Client: My target is a VanZ family protein from a Candidatus Woesebacteria bacterium, and I have a 68-residue minibinder. How does the starting design sit?

Target sequence: MLILSLKRRKKKNKMKTKIAKIGKIFNLWLPPFLWMALIFFFSSLPTIKTSKFYWQDFLLKKTAHFVEYAVLSLFYFRAFWGSKFSFKKSAFLSILISFFYALSDEYHQSFVPGREPRIRDVVIDTLGASFAVYLINKYQNKFPPLLKKFLGFDSS

Starting design: MPMTFEEFRELALEAAENTNSPTIAVFLIALAGRAGKASGQPAEGLALQFELFELADEALVRREREAQ

Co-folded model of the target and the binder:
Amino acid sequence: MLILSLKRRKKKNKMKTKIAKIGKIFNLWLPPFLWMALIFFFSSLPTIKTSKFYWQDFLLKKTAHFVEYAVLSLFYFRAFWGSKFSFKKSAFLSILISFFYALSDEYHQSFVPGREPRIRDVVIDTLGASFAVYLINKYQNKFPPLLKKFLGFDSS
Amino acid sequence: MPMTFEEFRELALEAAENTNSPTIAVFLIALAGRAGKASGQPAEGLALQFELFELADEALVRREREAQ
Repeated sequence: MLILSLKRRKKKNKMKTKIAKIGKIFNLWLPPFLWMALIFFFSSLPTIKTSKFYWQDFLLKKTAHFVEYAVLSLFYFRAFWGSKFSFKKSAFLSILISFFYALSDEYHQSFVPGREPRIRDVVIDTLGASFAVYLINKYQNKFPPLLKKFLGFDSS
Repeated sequence: MPMTFEEFRELALEAAENTNSPTIAVFLIALAGRAGKASGQPAEGLALQFELFELADEALVRREREAQ
């Protein structure tokens, strides 16, 4: 009787631990995949003019490329870091995945009317991804509490 | 009819004020920048990012204080 009760309690606790692990995996990995889906969705749309002036429109679009892949790299770094990868592996893999996604996004754009794929955009995207990792490496101690908690630098 | 930037702004601010999740807050901040660009309002998107950041950071500090 007591042995069966302890066995049931141990099985229930094992199930709760499994559910918590699944929840953590979703929390870590859903943001980068959702962000990739957003990049894909917006890349499927015809180019829109963000400003009347050519140089403002050019700069805004290149800044958006840079920022989009900085965010993607940030999300992948968090996913690897929270999955117990070393700092160096997390940094490398986040940039590498962002680079290959930028290549695939340029390939996809070749099928979108009014868009022309450009290797220059892959370079800008990779610089954005690298800049995010650079900031984490150099300045993570100076990040605001929200960002530290999100990235997993704040606690255990 | 697709959501306007102003409709997104109102929903995002409400979500950021009510969430306890740093993950949701940071994703909303990232999404605000994209929403501003998509609507042709990048300056308003940036302003929303700062507003969301302040709300979420204040909410985090308040909840940590209440948990003591």

Consultant: The structures and outcomes here all come from computational prediction, so real binding may differ. On the binder's second helix, Thr23 hydrogen-bonds to target Asn27 and Arg78, Val26 and Phe27 meet hydrophobic side chains, and Arg34 and Lys37 form salt bridges with target Glu68. The third helix lies along the target's stretch from Pro144 to Lys149. Each candidate is compared with the baseline, the best design so far.

Client: What does V26Y do?

Consultant: It is predicted to bind much more weakly. Binder Val26 rests against target Leu146 and Phe150, whereas the tyrosine candidate has no reliable pose. Its size or its hydroxyl may suit that greasy patch poorly.

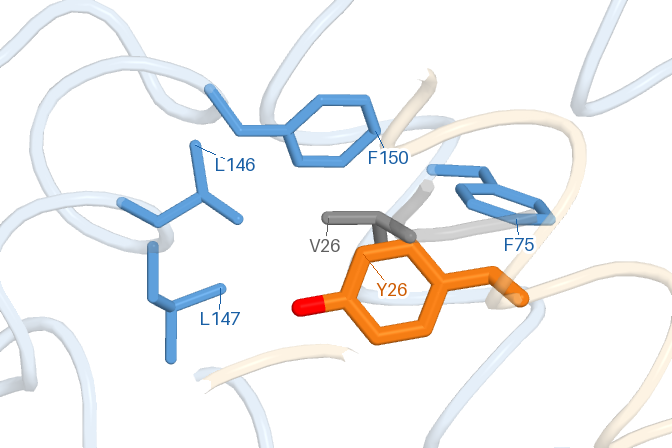
V26Y is shown near target Leu146, Leu147 and Phe150, with the old side chain gray, the new one orange and target residues blue. Here and below, any dashes link polar atoms that lie close in one sampled model; the description keeps to bonds found in a majority of the models.

Client: How about F27D with A38D?

Consultant: Predicted binding is far weaker. Binder Phe27 nestles among target Pro31, Leu34, Trp35 and Phe75, and binder Ala38 touches target Phe42. Both edits bring charge to nonpolar surfaces, but the placement becomes uncertain and neither can be blamed alone.

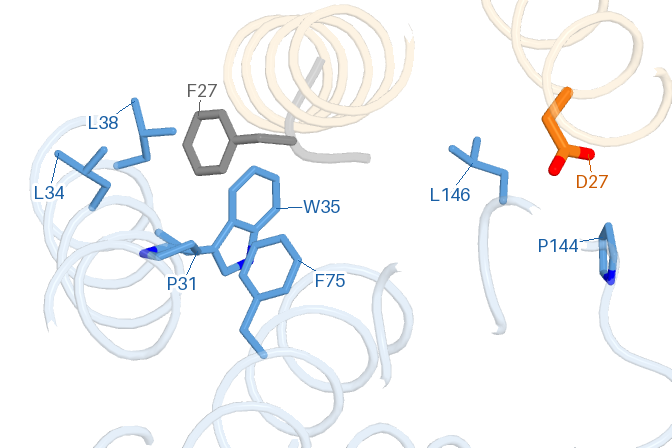
F27D is overlaid on the earlier pose, near target Pro31, Leu34, Trp35 and Phe75.

Client: And A56V, on the third helix?

Consultant: That candidate is expected to bind much more weakly. Binder Ala56 lies against target Leu146, and with valine no dependable arrangement emerges. There may be little room for a branched side chain, and valine also favors helices less than alanine does.

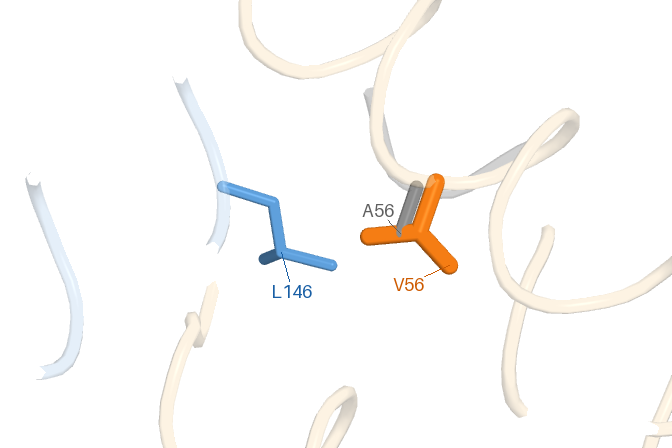
A56V is shown beside target Leu146.

Client: What happens with L60K?

Consultant: The prediction is for much weaker binding. Binder Leu60 covers target Pro145 and Lys149, while the lysine version cannot be placed with confidence. It plausibly trades hydrophobic contact for repulsion from Lys149.

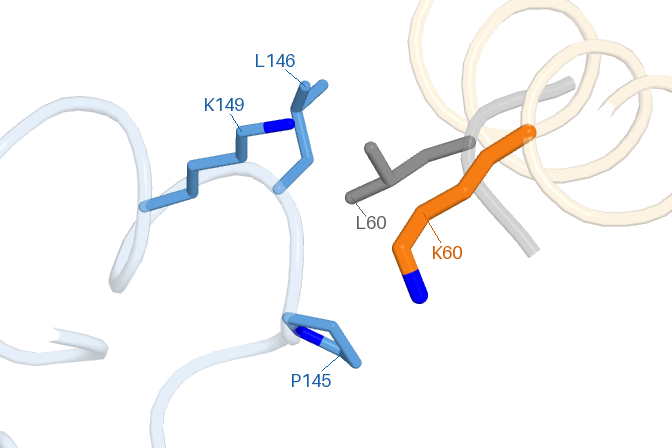
L60K appears with target Pro145, Leu146 and Lys149.

Client: What about R34Q?

Consultant: It is predicted to bind more tightly, and becomes the baseline. Binder Arg34 touched target Phe42 and made a salt bridge with Glu68. Glutamine keeps both neighbors, now hydrogen-bonding to Glu68, and adds contact with target Trp35. A shorter, neutral polar group seems to fit this partly aromatic site better.

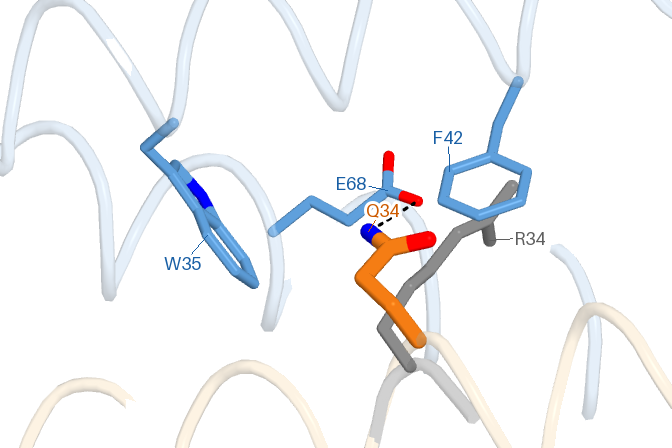
R34Q is shown with target Trp35, Phe42 and Glu68.

Client: Suppose we add K37F and L60Y.

Consultant: Together they give tighter predicted binding, so both carry forward. Binder residue 37 gives up its salt bridge with target Glu68, keeps target Ala64 and spreads onto target Leu60, Thr63 and Val67. Binder Tyr60 retains only target Lys149, where leucine also reached Pro145 and Leu146.

Elsewhere, binder Ala30 gains target Val71 and binder Leu31 gains Trp35, while binder Pro22, Val26 and Gln34 lose target Phe150, Leu146 and Phe42, respectively. Broader hydrophobic coverage may explain the gain, but the two edits cannot be credited separately.

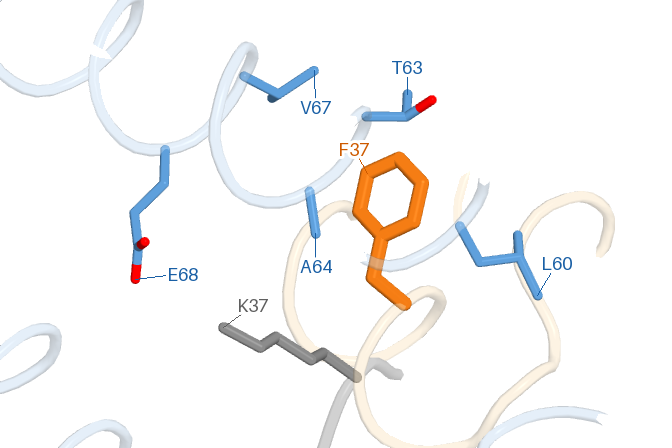
K37F is drawn with target Leu60, Thr63, Ala64, Val67 and Glu68.

Client: How does V26K fare?

Consultant: Much weaker binding is expected. In this baseline, binder Val26 contacts only target Phe150, and lysine leaves the pose unresolved. Burying a charge beside that ring is probably costly.

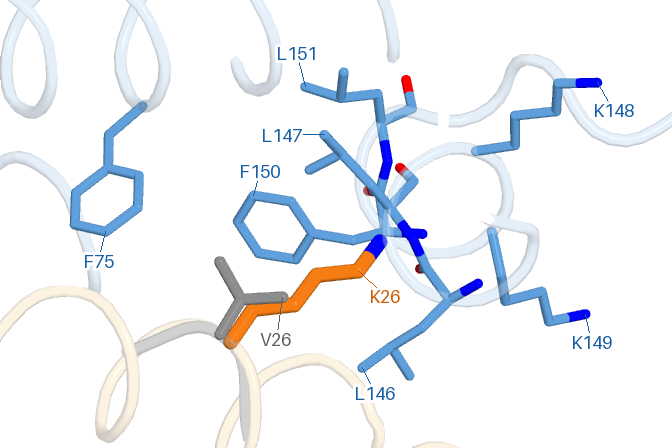
V26K is laid onto the earlier pose, near target Leu146, Lys149 and Phe150.

Client: And F27N?

Consultant: It is predicted to bind far more weakly. Binder Phe27 now reaches target Leu38 as well as Pro31, Leu34, Trp35 and Phe75. Asparagine yields no trustworthy pose, presumably because a small polar amide cannot fill that hydrophobic pocket.

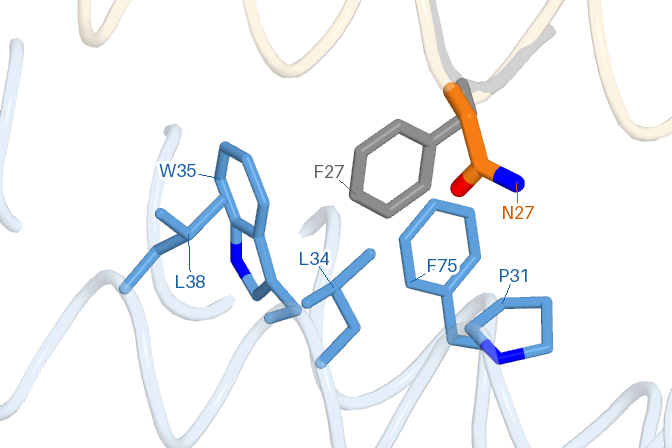
F27N is shown among target Pro31, Leu34, Trp35, Leu38 and Phe75.

Client: What comes of V26D?

Consultant: Modelled binding is much weaker. Aspartate replaces the valine that touched target Phe150, and the binder's position is again uncertain. With lysine faring similarly, this site appears to reject either charge.

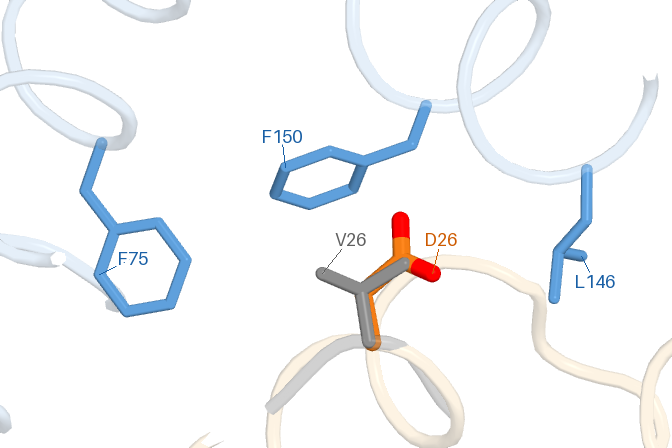
V26D is superimposed on the earlier pose, with target Phe75, Leu146 and Phe150.

Client: Does A30M change anything?

Consultant: Predicted binding is about the same, so the baseline keeps alanine. Binder Ala30 meets target Trp35 and Val71, and methionine adds Phe75. There seems to be room for a longer side chain, but the extra contact brings no clear benefit.

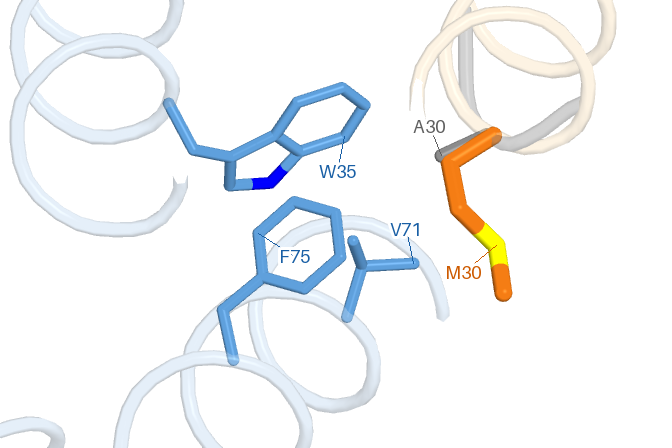
A30M appears beside target Trp35, Val71 and Phe75.

Client: What about Q34I together with A56S?

Consultant: The pair is expected to bind much more weakly. Binder Gln34 lies against target Trp35 and Glu68 and, in this baseline, hydrogen-bonds to the backbone of target Ala64. Isoleucine's side chain cannot make that bond. Serine adds polarity where binder Ala56 only grazes target Leu146. The resulting pose is unreliable, and either edit could be responsible.

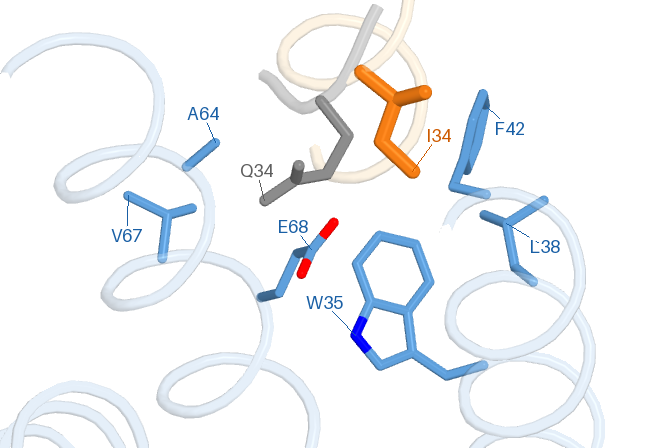
Q34I is shown with target Trp35, Phe42, Ala64 and Glu68.

Client: And V26F?

Consultant: It is predicted to bind much more tightly, and becomes the baseline. Where binder Val26 touched only target Phe150, phenylalanine spans Leu146, Leu147 and Phe150, apparently filling a hydrophobic hollow. That points to the hydroxyl as tyrosine's problem, although V26Y was made on the starting design, so the comparison is imperfect.

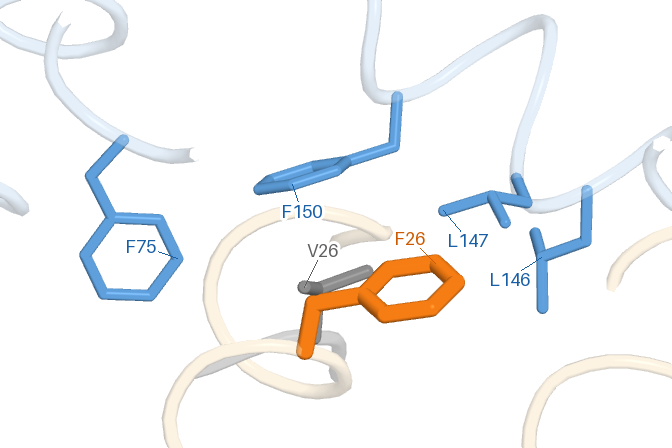
V26F is drawn with target Phe75, Leu146, Leu147 and Phe150.

Client: How do P42I and A56M do together?

Consultant: Their predicted binding is far weaker. Binder residue 42, on the third helix, touches target Leu60 as either proline or isoleucine, and methionine at 56 only brushes target Leu146, as alanine did. These contacts do not explain the loss.

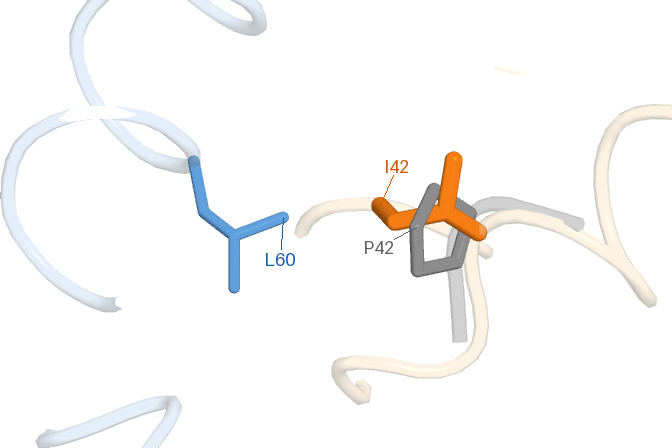
P42I is shown next to target Leu60.

Client: What does Q34W give?

Consultant: A large drop in predicted affinity. Tryptophan keeps target Glu68 and picks up Phe42, while binder Phe37 gains contact with target Leu60. However, glutamine's contact with target Trp35 and its hydrogen bond to the Ala64 backbone disappear. Extra bulk seems a poor substitute for a well-placed amide.

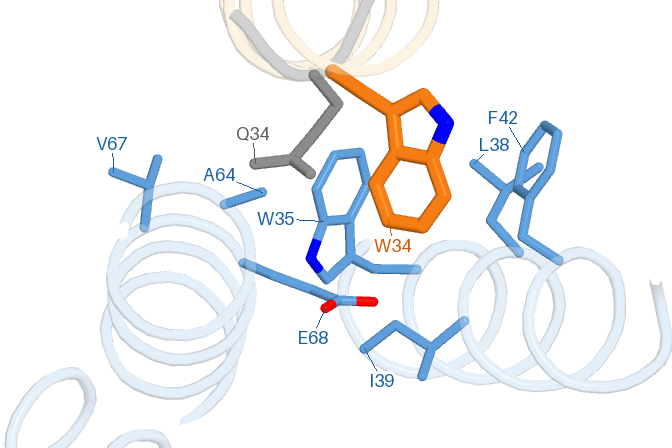
Q34W appears with target Trp35, Phe42, Ala64 and Glu68.

Client: And A56M by itself?

Consultant: It is predicted to bind more weakly. Like alanine, methionine scarcely reaches target Leu146, so the contacts offer no explanation. The loss is smaller than with the pair, suggesting that P42I added a cost of its own there.

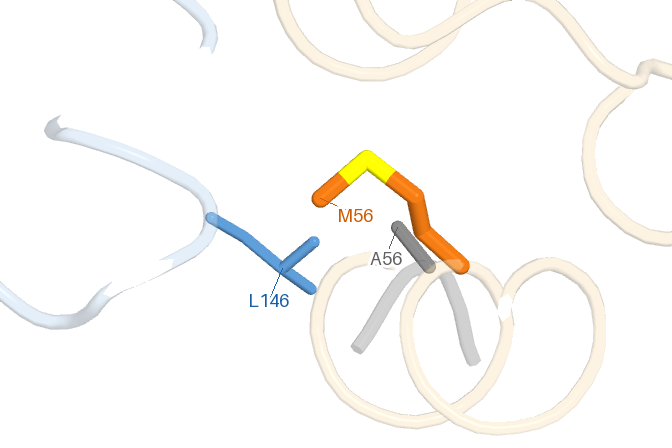
A56M is shown near target Leu146.

Client: What about F27L with P42I?

Consultant: That combination is expected to bind much more weakly. Leucine at binder position 27 keeps target Pro31 and Phe75 but loses Leu34, Trp35 and Leu38. Binder Ile42 touches target Thr50 as well as Leu60. Binder Ala30 and Leu31 lose target Val71 and Trp35, respectively, while binder Pro22 regains Phe150. Binder Gln34 regains target Phe42 and moves its hydrogen bond from the Ala64 backbone to Glu68. An underfilled pocket is a plausible cause, but P42I may contribute too.

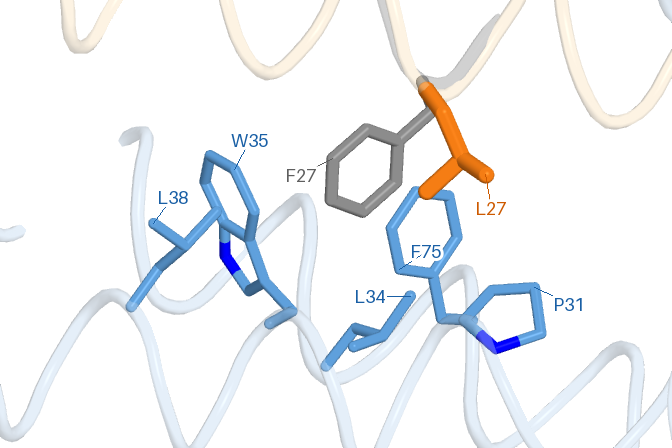
F27L is drawn among target Pro31, Leu34, Trp35, Leu38 and Phe75.

Client: Which design comes out best overall?

Consultant: The one carrying V26F, R34Q, K37F and L60Y. It is predicted to bind much more tightly than the starting design, with a confidently modelled interface.

Final design: MPMTFEEFRELALEAAENTNSPTIAFFLIALAGQAGFASGQPAEGLALQFELFELADEAYVRREREAQ

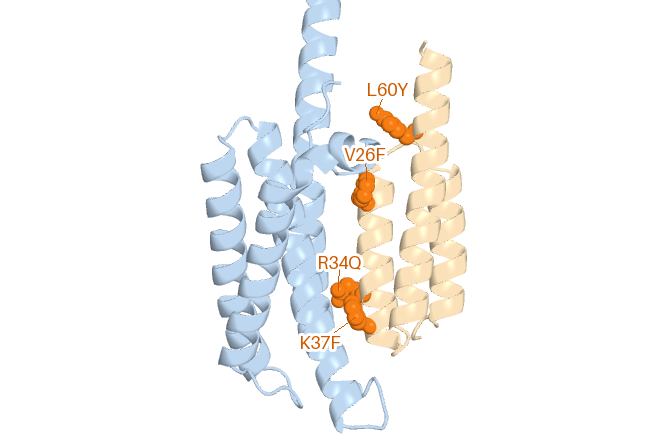
The whole final complex shows the target in pale blue, the binder in pale orange and the side chains that differ from the start as orange spheres.

Client: So what does this target want from a binder?

Consultant: The predictions favor a largely hydrophobic face on the second helix. Binder Phe26 covers target Leu146, Leu147 and Phe150, while binder Phe27 fills the pocket formed by target Pro31, Leu34, Trp35, Leu38 and Phe75. At binder position 34 they favor glutamine, a neutral hydrogen-bonding residue beside target Trp35 and Glu68. Position 30 accepts alanine or methionine.

Binder Phe37, over target Thr63, Ala64 and Val67, and binder Tyr60, which in the final design lies against target Pro145, Leu146 and Lys149, are favored as a pair. Binder Thr23 supplies hydrogen bonds to target Asn27 and Arg78, and binder Phe53 covers target Pro144 and Leu146, though neither was varied.

On the binder, the predictions argue against charge or tyrosine at 26, small polar residues at 27, tryptophan at 34 and lysine at 60. They favor keeping alanine at 56 over larger side chains and, more tentatively, keeping proline at 42.